# Minibinder design against a Microvirga DUF4142 protein

The target was a DUF4142 domain-containing protein from Microvirga.

Target sequence: MHLRRLLIMALVLGATVPGLTQNVRAQGQGGSGEAGQTRQIAPEEFLRLAYSSATLQGQAAQLAAGRETRPEVKSYAATAAEFRLGHLQRIEAFAKERNLPLPSVKEFEHQVIIENLEPLDYLALSRRYAEIQLQALGQEIGIYQAASRSSSAEIKGFAEQVLPELQRQQEGAQKMYEAVKP

Starting binder: DIDLENLNKEERIEALEELIEIMREVKKEGDEELRKKLLPYAYKFLGFANLYDSEEVKSKVRELMKIA

Computed backbone of the complex, before any changes:
Amino acid sequence: MHLRRLLIMALVLGATVPGLTQNVRAQGQGGSGEAGQTRQIAPEEFLRLAYSSATLQGQAAQLAAGRETRPEVKSYAATAAEFRLGHLQRIEAFAKERNLPLPSVKEFEHQVIIENLEPLDYLALSRRYAEIQLQALGQEIGIYQAASRSSSAEIKGFAEQVLPELQRQQEGAQKMYEAVKP
Amino acid sequence: DIDLENLNKEERIEALEELIEIMREVKKEGDEELRKKLLPYAYKFLGFANLYDSEEVKSKVRELMKIA
Repeated sequence: MHLRRLLIMALVLGATVPGLTQNVRAQGQGGSGEAGQTRQIAPEEFLRLAYSSATLQGQAAQLAAGRETRPEVKSYAATAAEFRLGHLQRIEAFAKERNLPLPSVKEFEHQVIIENLEPLDYLALSRRYAEIQLQALGQEIGIYQAASRSSSAEIKGFAEQVLPELQRQQEGAQKMYEAVKP
Repeated sequence: DIDLENLNKEERIEALEELIEIMREVKKEGDEELRKKLLPYAYKFLGFANLYDSEEVKSKVRELMKIA
């Protein structure tokens, strides 16, 4: 290991990597999603984050399915694109029935993720899409887990129906990632 | 164990600039294992900036994610 790499690891982490890794899920959910164990997510906040996440995922899936990508990515992305079309329609119907607003723009975080994918091709696109799926689905599932524990029966019920579908998407994403990782 | 909430804006900018430089070198050398270890921190900066930071910090985060 080069001295420069030792310095990089020390500088990036004053924090220990194992301790940070173990606590990141609890604190990381407080970043863009609500912490699942102790906080109530408001219906409007849930819908904002859920719609932005589903929009990101639909756009990413169409990009990966529509370009030359590894077969494992193209197959996953085609299925994910169809899922997200239906998923977005369900979010839109849910919000309309309750006169709740939906955002017209994605979260900044999701805009940046799409910007990262757009200039890539073939192997770089395949790998980055798969990597993003693991990160983005983890955050998305956290949002739905928080909603499934909500005192609002409406978002709780919606989240309980969607959550198993996201978990299936996550299982597929893990297999896709293993197939294309360097 | 360091939380971004415990840093002020200037400290977050400095940490972000350091991570940008580190990520550039890691990508240039092709050190995929170290890149994977650093990537969670890049996403942590991105999520924090989404909720709390000004456009100056968001511009730096956009640069970081472009090179990651």

All structures and binding effects described here were computed rather than measured, and would need checking by experiment.

## Variant 1

The model output for N8T, L34A and K36A was essentially unaltered binding relative to the starting design, which remained the baseline. The binder shifted, losing K36's hydrogen bond to target Y177 and L34's slight contact with target I8, so neither seemed essential. Binder position 8 had no steady contact either way.

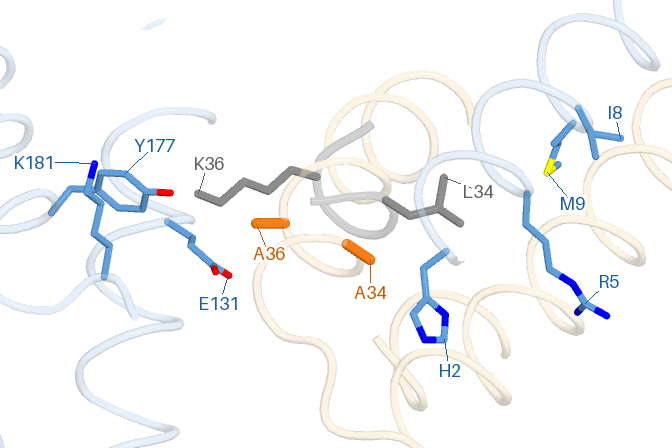
K36A and L34A, with old side chains in gray, new ones in orange, and target residues including I8 and Y177 in blue. Dashes in these pictures mark polar contacts in a single prediction; only those that persist from model to model count as bonds in the text.

## Variant 2

In silico, L38M, Y43L and A68Q sharply lowered affinity, and they were dropped. In the baseline, L38 lay against target I8, Y43 against target Q135, and the A68 backbone hydrogen-bonded to target R128. The variant could not be placed reliably. Losing the broad tyrosine ring may have mattered, but no substitution was isolated.

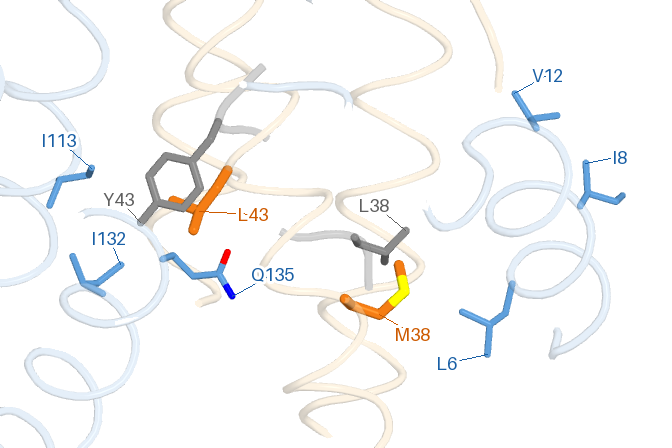
Y43L and L38M, with target I8, V12, I132 and Q135.

## Variant 3

V26F, E29W, N50H and A68E appeared to impair predicted binding severely, leaving the baseline in place. Binder E29 had formed a salt bridge with target R5, and V26 had grazed target I8. Binder N50 had hydrogen-bonded to target E107 and the backbone of F108 and E109. No dependable complex emerged, with the lost charge pair, the added bulk and another change at A68 all possible causes.

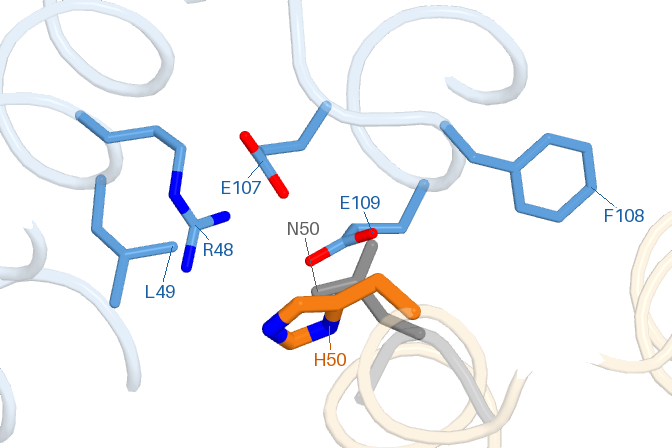
N50H, with target E107, F108 and E109.

## Variant 4

For K44N and A68E, the model returned much weaker binding with no clear placement, and neither was kept. Binder K44 had only brushed target L20 and Q27, which pointed tentatively to A68E. Although glutamate might seem a good partner for target R128, the baseline's hydrogen bond came from the backbone, and a longer side chain may have disturbed it.

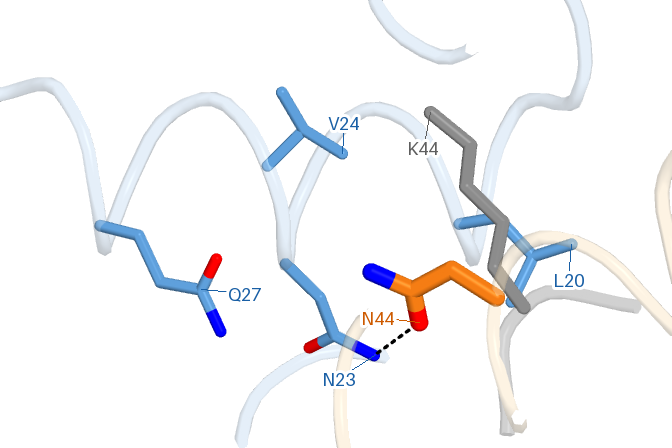
K44N, with target L20, N23, V24 and Q27.

## Variant 5

In silico, D3S, Y43S, L51S and A68Q greatly reduced affinity, so the baseline stood. Binder D3 had made marginal contact with target Q27, and L51 had no steady partner. Serine could hardly replace Y43's packing against target Q135, though the new geometry was too uncertain to inspect. Every large loss so far had also involved replacing A68.

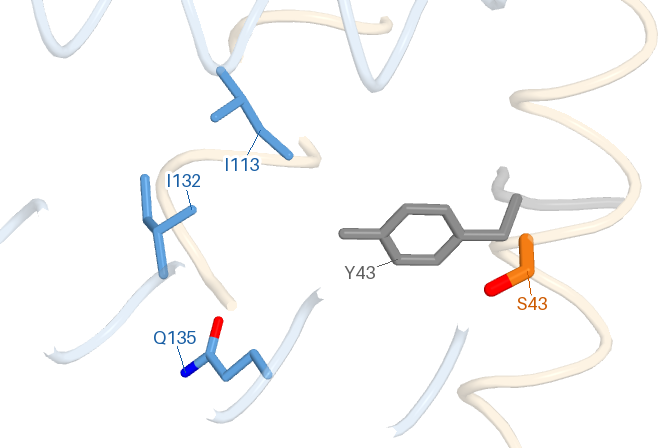
Y43S, with target I113, I132 and Q135.

## Variant 6

L46Y and M65N appeared to weaken modelled binding drastically and were discarded. Binder L46 had nestled against target F108, E109 and V112, while M65 lay against target V112 and made a backbone hydrogen bond to target N116. No convincing arrangement was found, perhaps because tyrosine was too large, or asparagine too polar, for this largely hydrophobic patch.

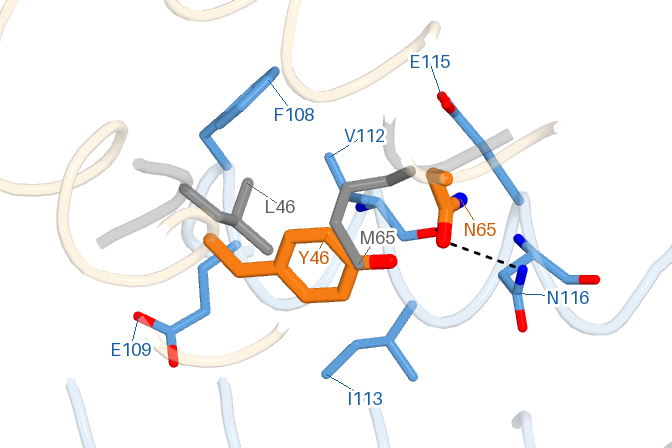
L46Y and M65N, with target F108, E109, V112 and N116.

## Variant 7

The model output for E29D and R35V was strongly impaired binding, without a reliable complex, and the baseline was retained. Both positions had carried salt bridges, E29 to target R5 and R35 to target E131. Aspartate kept the charge but shortened the reach, while valine removed the charge and is less suited to a helix. Either could have explained the loss.

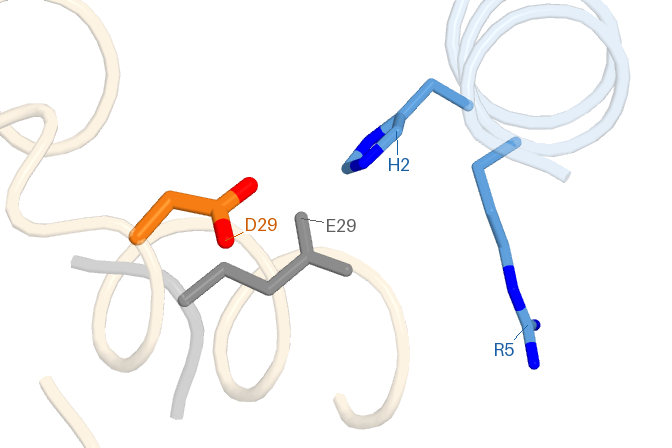
E29D, with target H2 and R5.

## Variant 8

In silico, I22L, E32F, L46A and N50L lowered affinity steeply, and none was adopted. Binder I22 had rested on target I8, and E32 on target P182. The variant's placement was uncertain, but alanine probably gave up much of L46's packing around target F108 and V112, and a leucine side chain could not hydrogen-bond as N50 had.

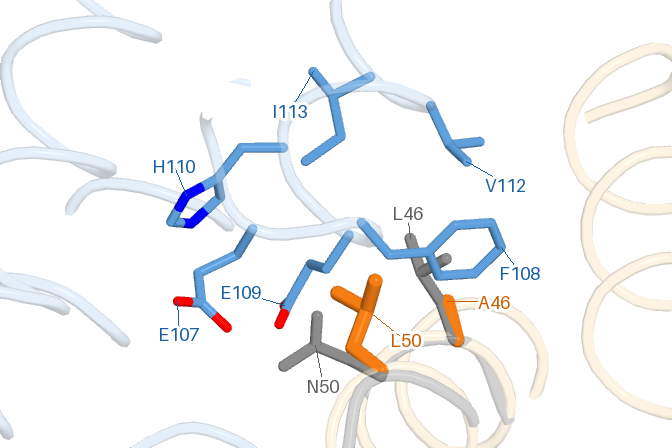
N50L and L46A laid onto the baseline's pose, with target E107, F108, E109 and V112.

## Variant 9

I2V and R35K appeared to impair predicted binding and were not kept. Binder V2 packed against target G14, where I2 had only skimmed target A15, but K35 lost the salt bridge to target E131. The binder also shifted, shedding some like-charge pairings and the hydrogen bond to target Y177. Together with variant 7, this suggested that arginine's reach and shape mattered beyond its charge.

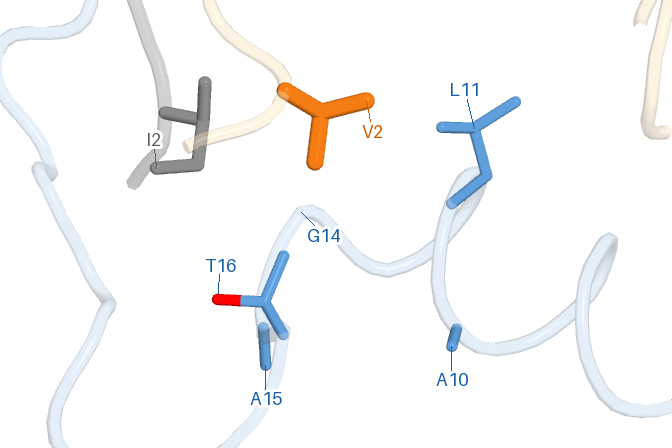
I2V, with target L11, G14 and A15.

## Variant 10

For I22M, E25D and K36F, the model gave about the same binding, so the baseline did not change. In a shifted pose, binder position 22 traded target I8 for R5 and M9, and position 25 moved its salt bridge from target R4 to R5. Binder F36 replaced a hydrogen bond with packing against target L134 and Y177. These exchanges apparently balanced out.

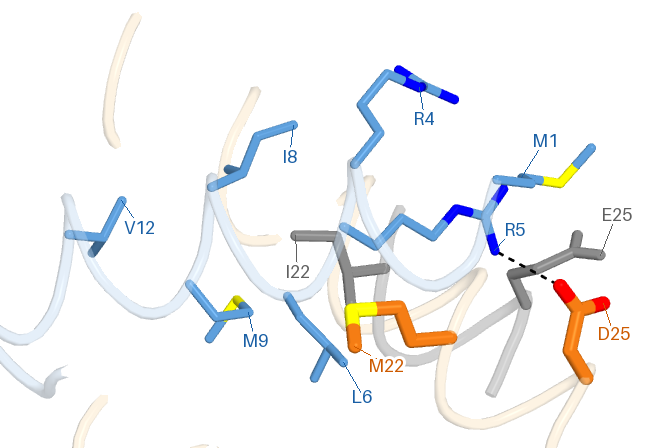
I22M and E25D, with target R4, R5, I8 and M9.

## Variant 11

In silico, D1S, I2L, L4I and L39I raised affinity, and this variant became the baseline. Binder L2 packed against target L11, a hydrophobic pairing that replaced I2's faint contact with target A15. Binder S1 and I4 had no steady partners, and I39 lay against target E131 as L39 had.

As the pose shifted, binder Y43 gained packing and a hydrogen bond with target E131, while binder E32 no longer sat close to that like charge. These changes may have outweighed the hydrogen bonds lost to target Y177 and F108, but no single substitution could be credited.

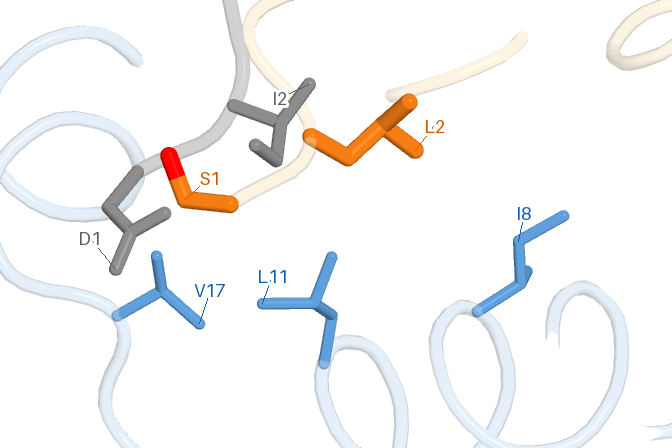
D1S and I2L, with the two binders overlaid beside target I8, L11 and V17.

## Variant 12

E18L, L34V and L38M appeared to have little effect on predicted binding and were not carried forward. Binder M38 gained packing against target L11 as binder L2 lost it. V34 gave up L34's contact with target M9, and binder position 18 stayed peripheral. That L38M was tolerated here made it a less likely cause of the loss in variant 2.

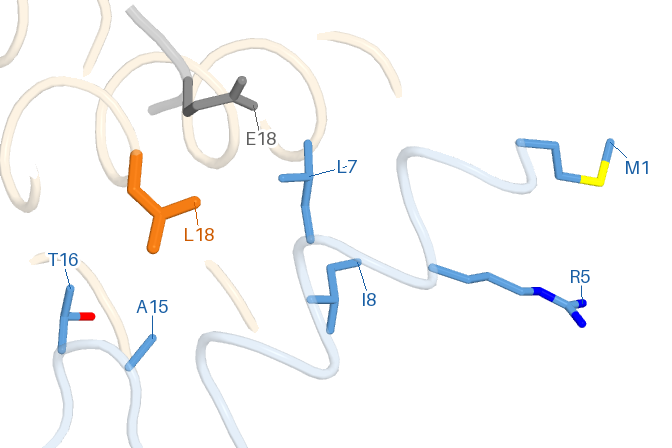
E18L, with target R5, L7 and I8.

## Variant 13

The model output for L34Y, M65H and K66L was far poorer binding, with no trustworthy placement, and the baseline held. Binder L34 had contacted target M9, M65 had rested on target V112, and K66 had just reached target N116. As in variant 6, a more polar residue at position 65 may have suited V112 poorly, although the bulky Y34 could also have contributed.

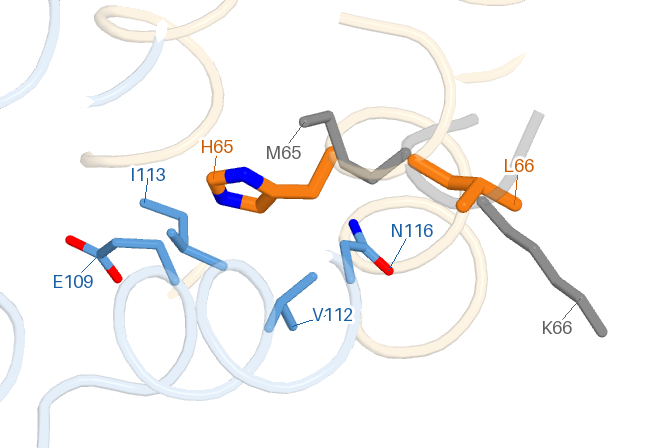
M65H and K66L, with target V112, I113 and N116.

## Variant 14

In silico, K36A and F48N increased affinity, and both entered the baseline. Since variant 11, binder K36 had sat near target K181. Alanine removed that like-charge pairing and only lightly touched target Y177. This might explain the contrast with variant 1, where K36A had instead cost a hydrogen bond. Binder position 48 had no steady contact before or after, but the pose moved, so F48N could have acted indirectly.

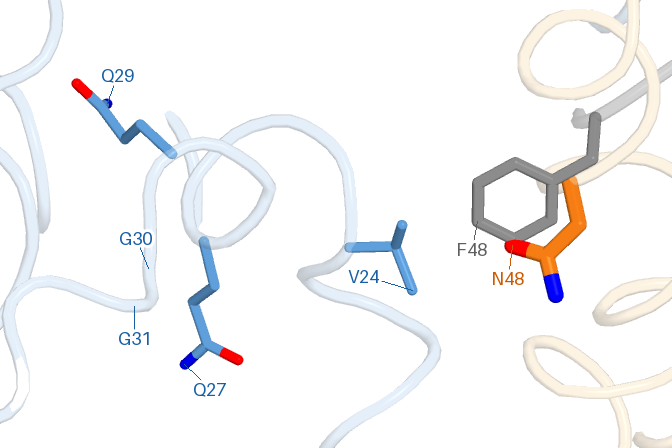
F48N, with target V24, Q27 and Q29.

## Variant 15

E18K, L34A, N50P and K60L appeared to leave modelled binding about the same, and the baseline was kept. Binder K18 gained packing against target V12 and P50 against target F108, while A34 and L60 made little or no contact. The shifted pose also added a salt bridge from binder D31 to target R5. The contacts did not explain why these additions brought no benefit.

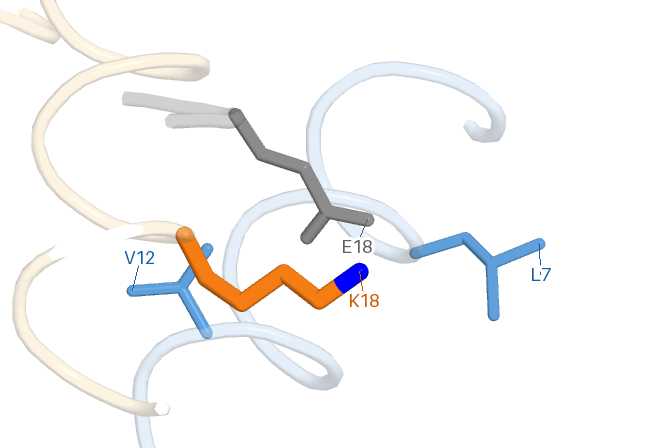
E18K, with target L7 and V12.

## Variant 16

For N6G, K44E and V57I, the model returned improved binding, and all three were carried forward. None of these positions had a steady target contact before or after, so direct contacts did not account for the result. The binder shifted and its L51 settled against target F108, suggesting an indirect effect through shape or orientation.

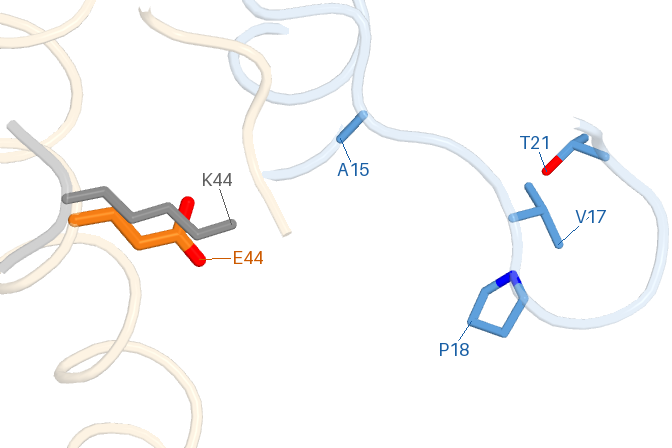
K44E, with target A15, V17, P18 and T21.

## Final design

Variant 16 was the best design overall, with a confidently modelled interface and far better predicted binding than the start. It carried D1S, I2L, L4I, N6G, K36A, L39I, K44E, F48N and V57I.

Final binder: SLDIEGLNKEERIEALEELIEIMREVKKEGDEELRAKLIPYAYEFLGNANLYDSEEIKSKVRELMKIA

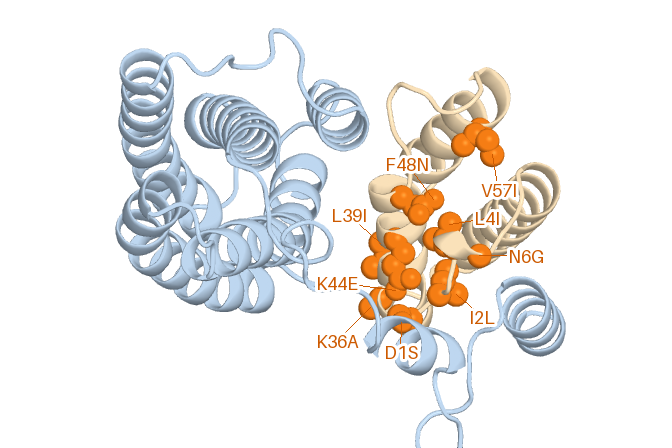
The final complex, with the target in pale blue, the binder in pale orange, and side chains that differ from the start as orange spheres.

## What the predictions favored

The predictions favored nonpolar packing on the target helix bearing F108 and V112. Binder A49, L51, K58, V61 and R62 gathered around target F108, while binder L46 and M65 covered target V112. On another target helix, the aromatic ring of binder Y43 lay across E131, I132 and Q135, with a hydrogen bond to E131.

Complementary charges completed the interface: acidic side chains at binder positions 21 and 25 for target R5, and arginines at 35 and 62 for target E131 and E115, respectively. Predicted gains came from substitutions outside these central contacts, including one that removed a positive charge near target K181.

Because substitutions always came in groups, the cautions remained inferences. The predictions argued against resizing binder L46, putting a polar residue at M65, removing the ring of Y43, or replacing E29 or R35, even conservatively. They also favored keeping A68 small, although it had no steady target contact in the final complex.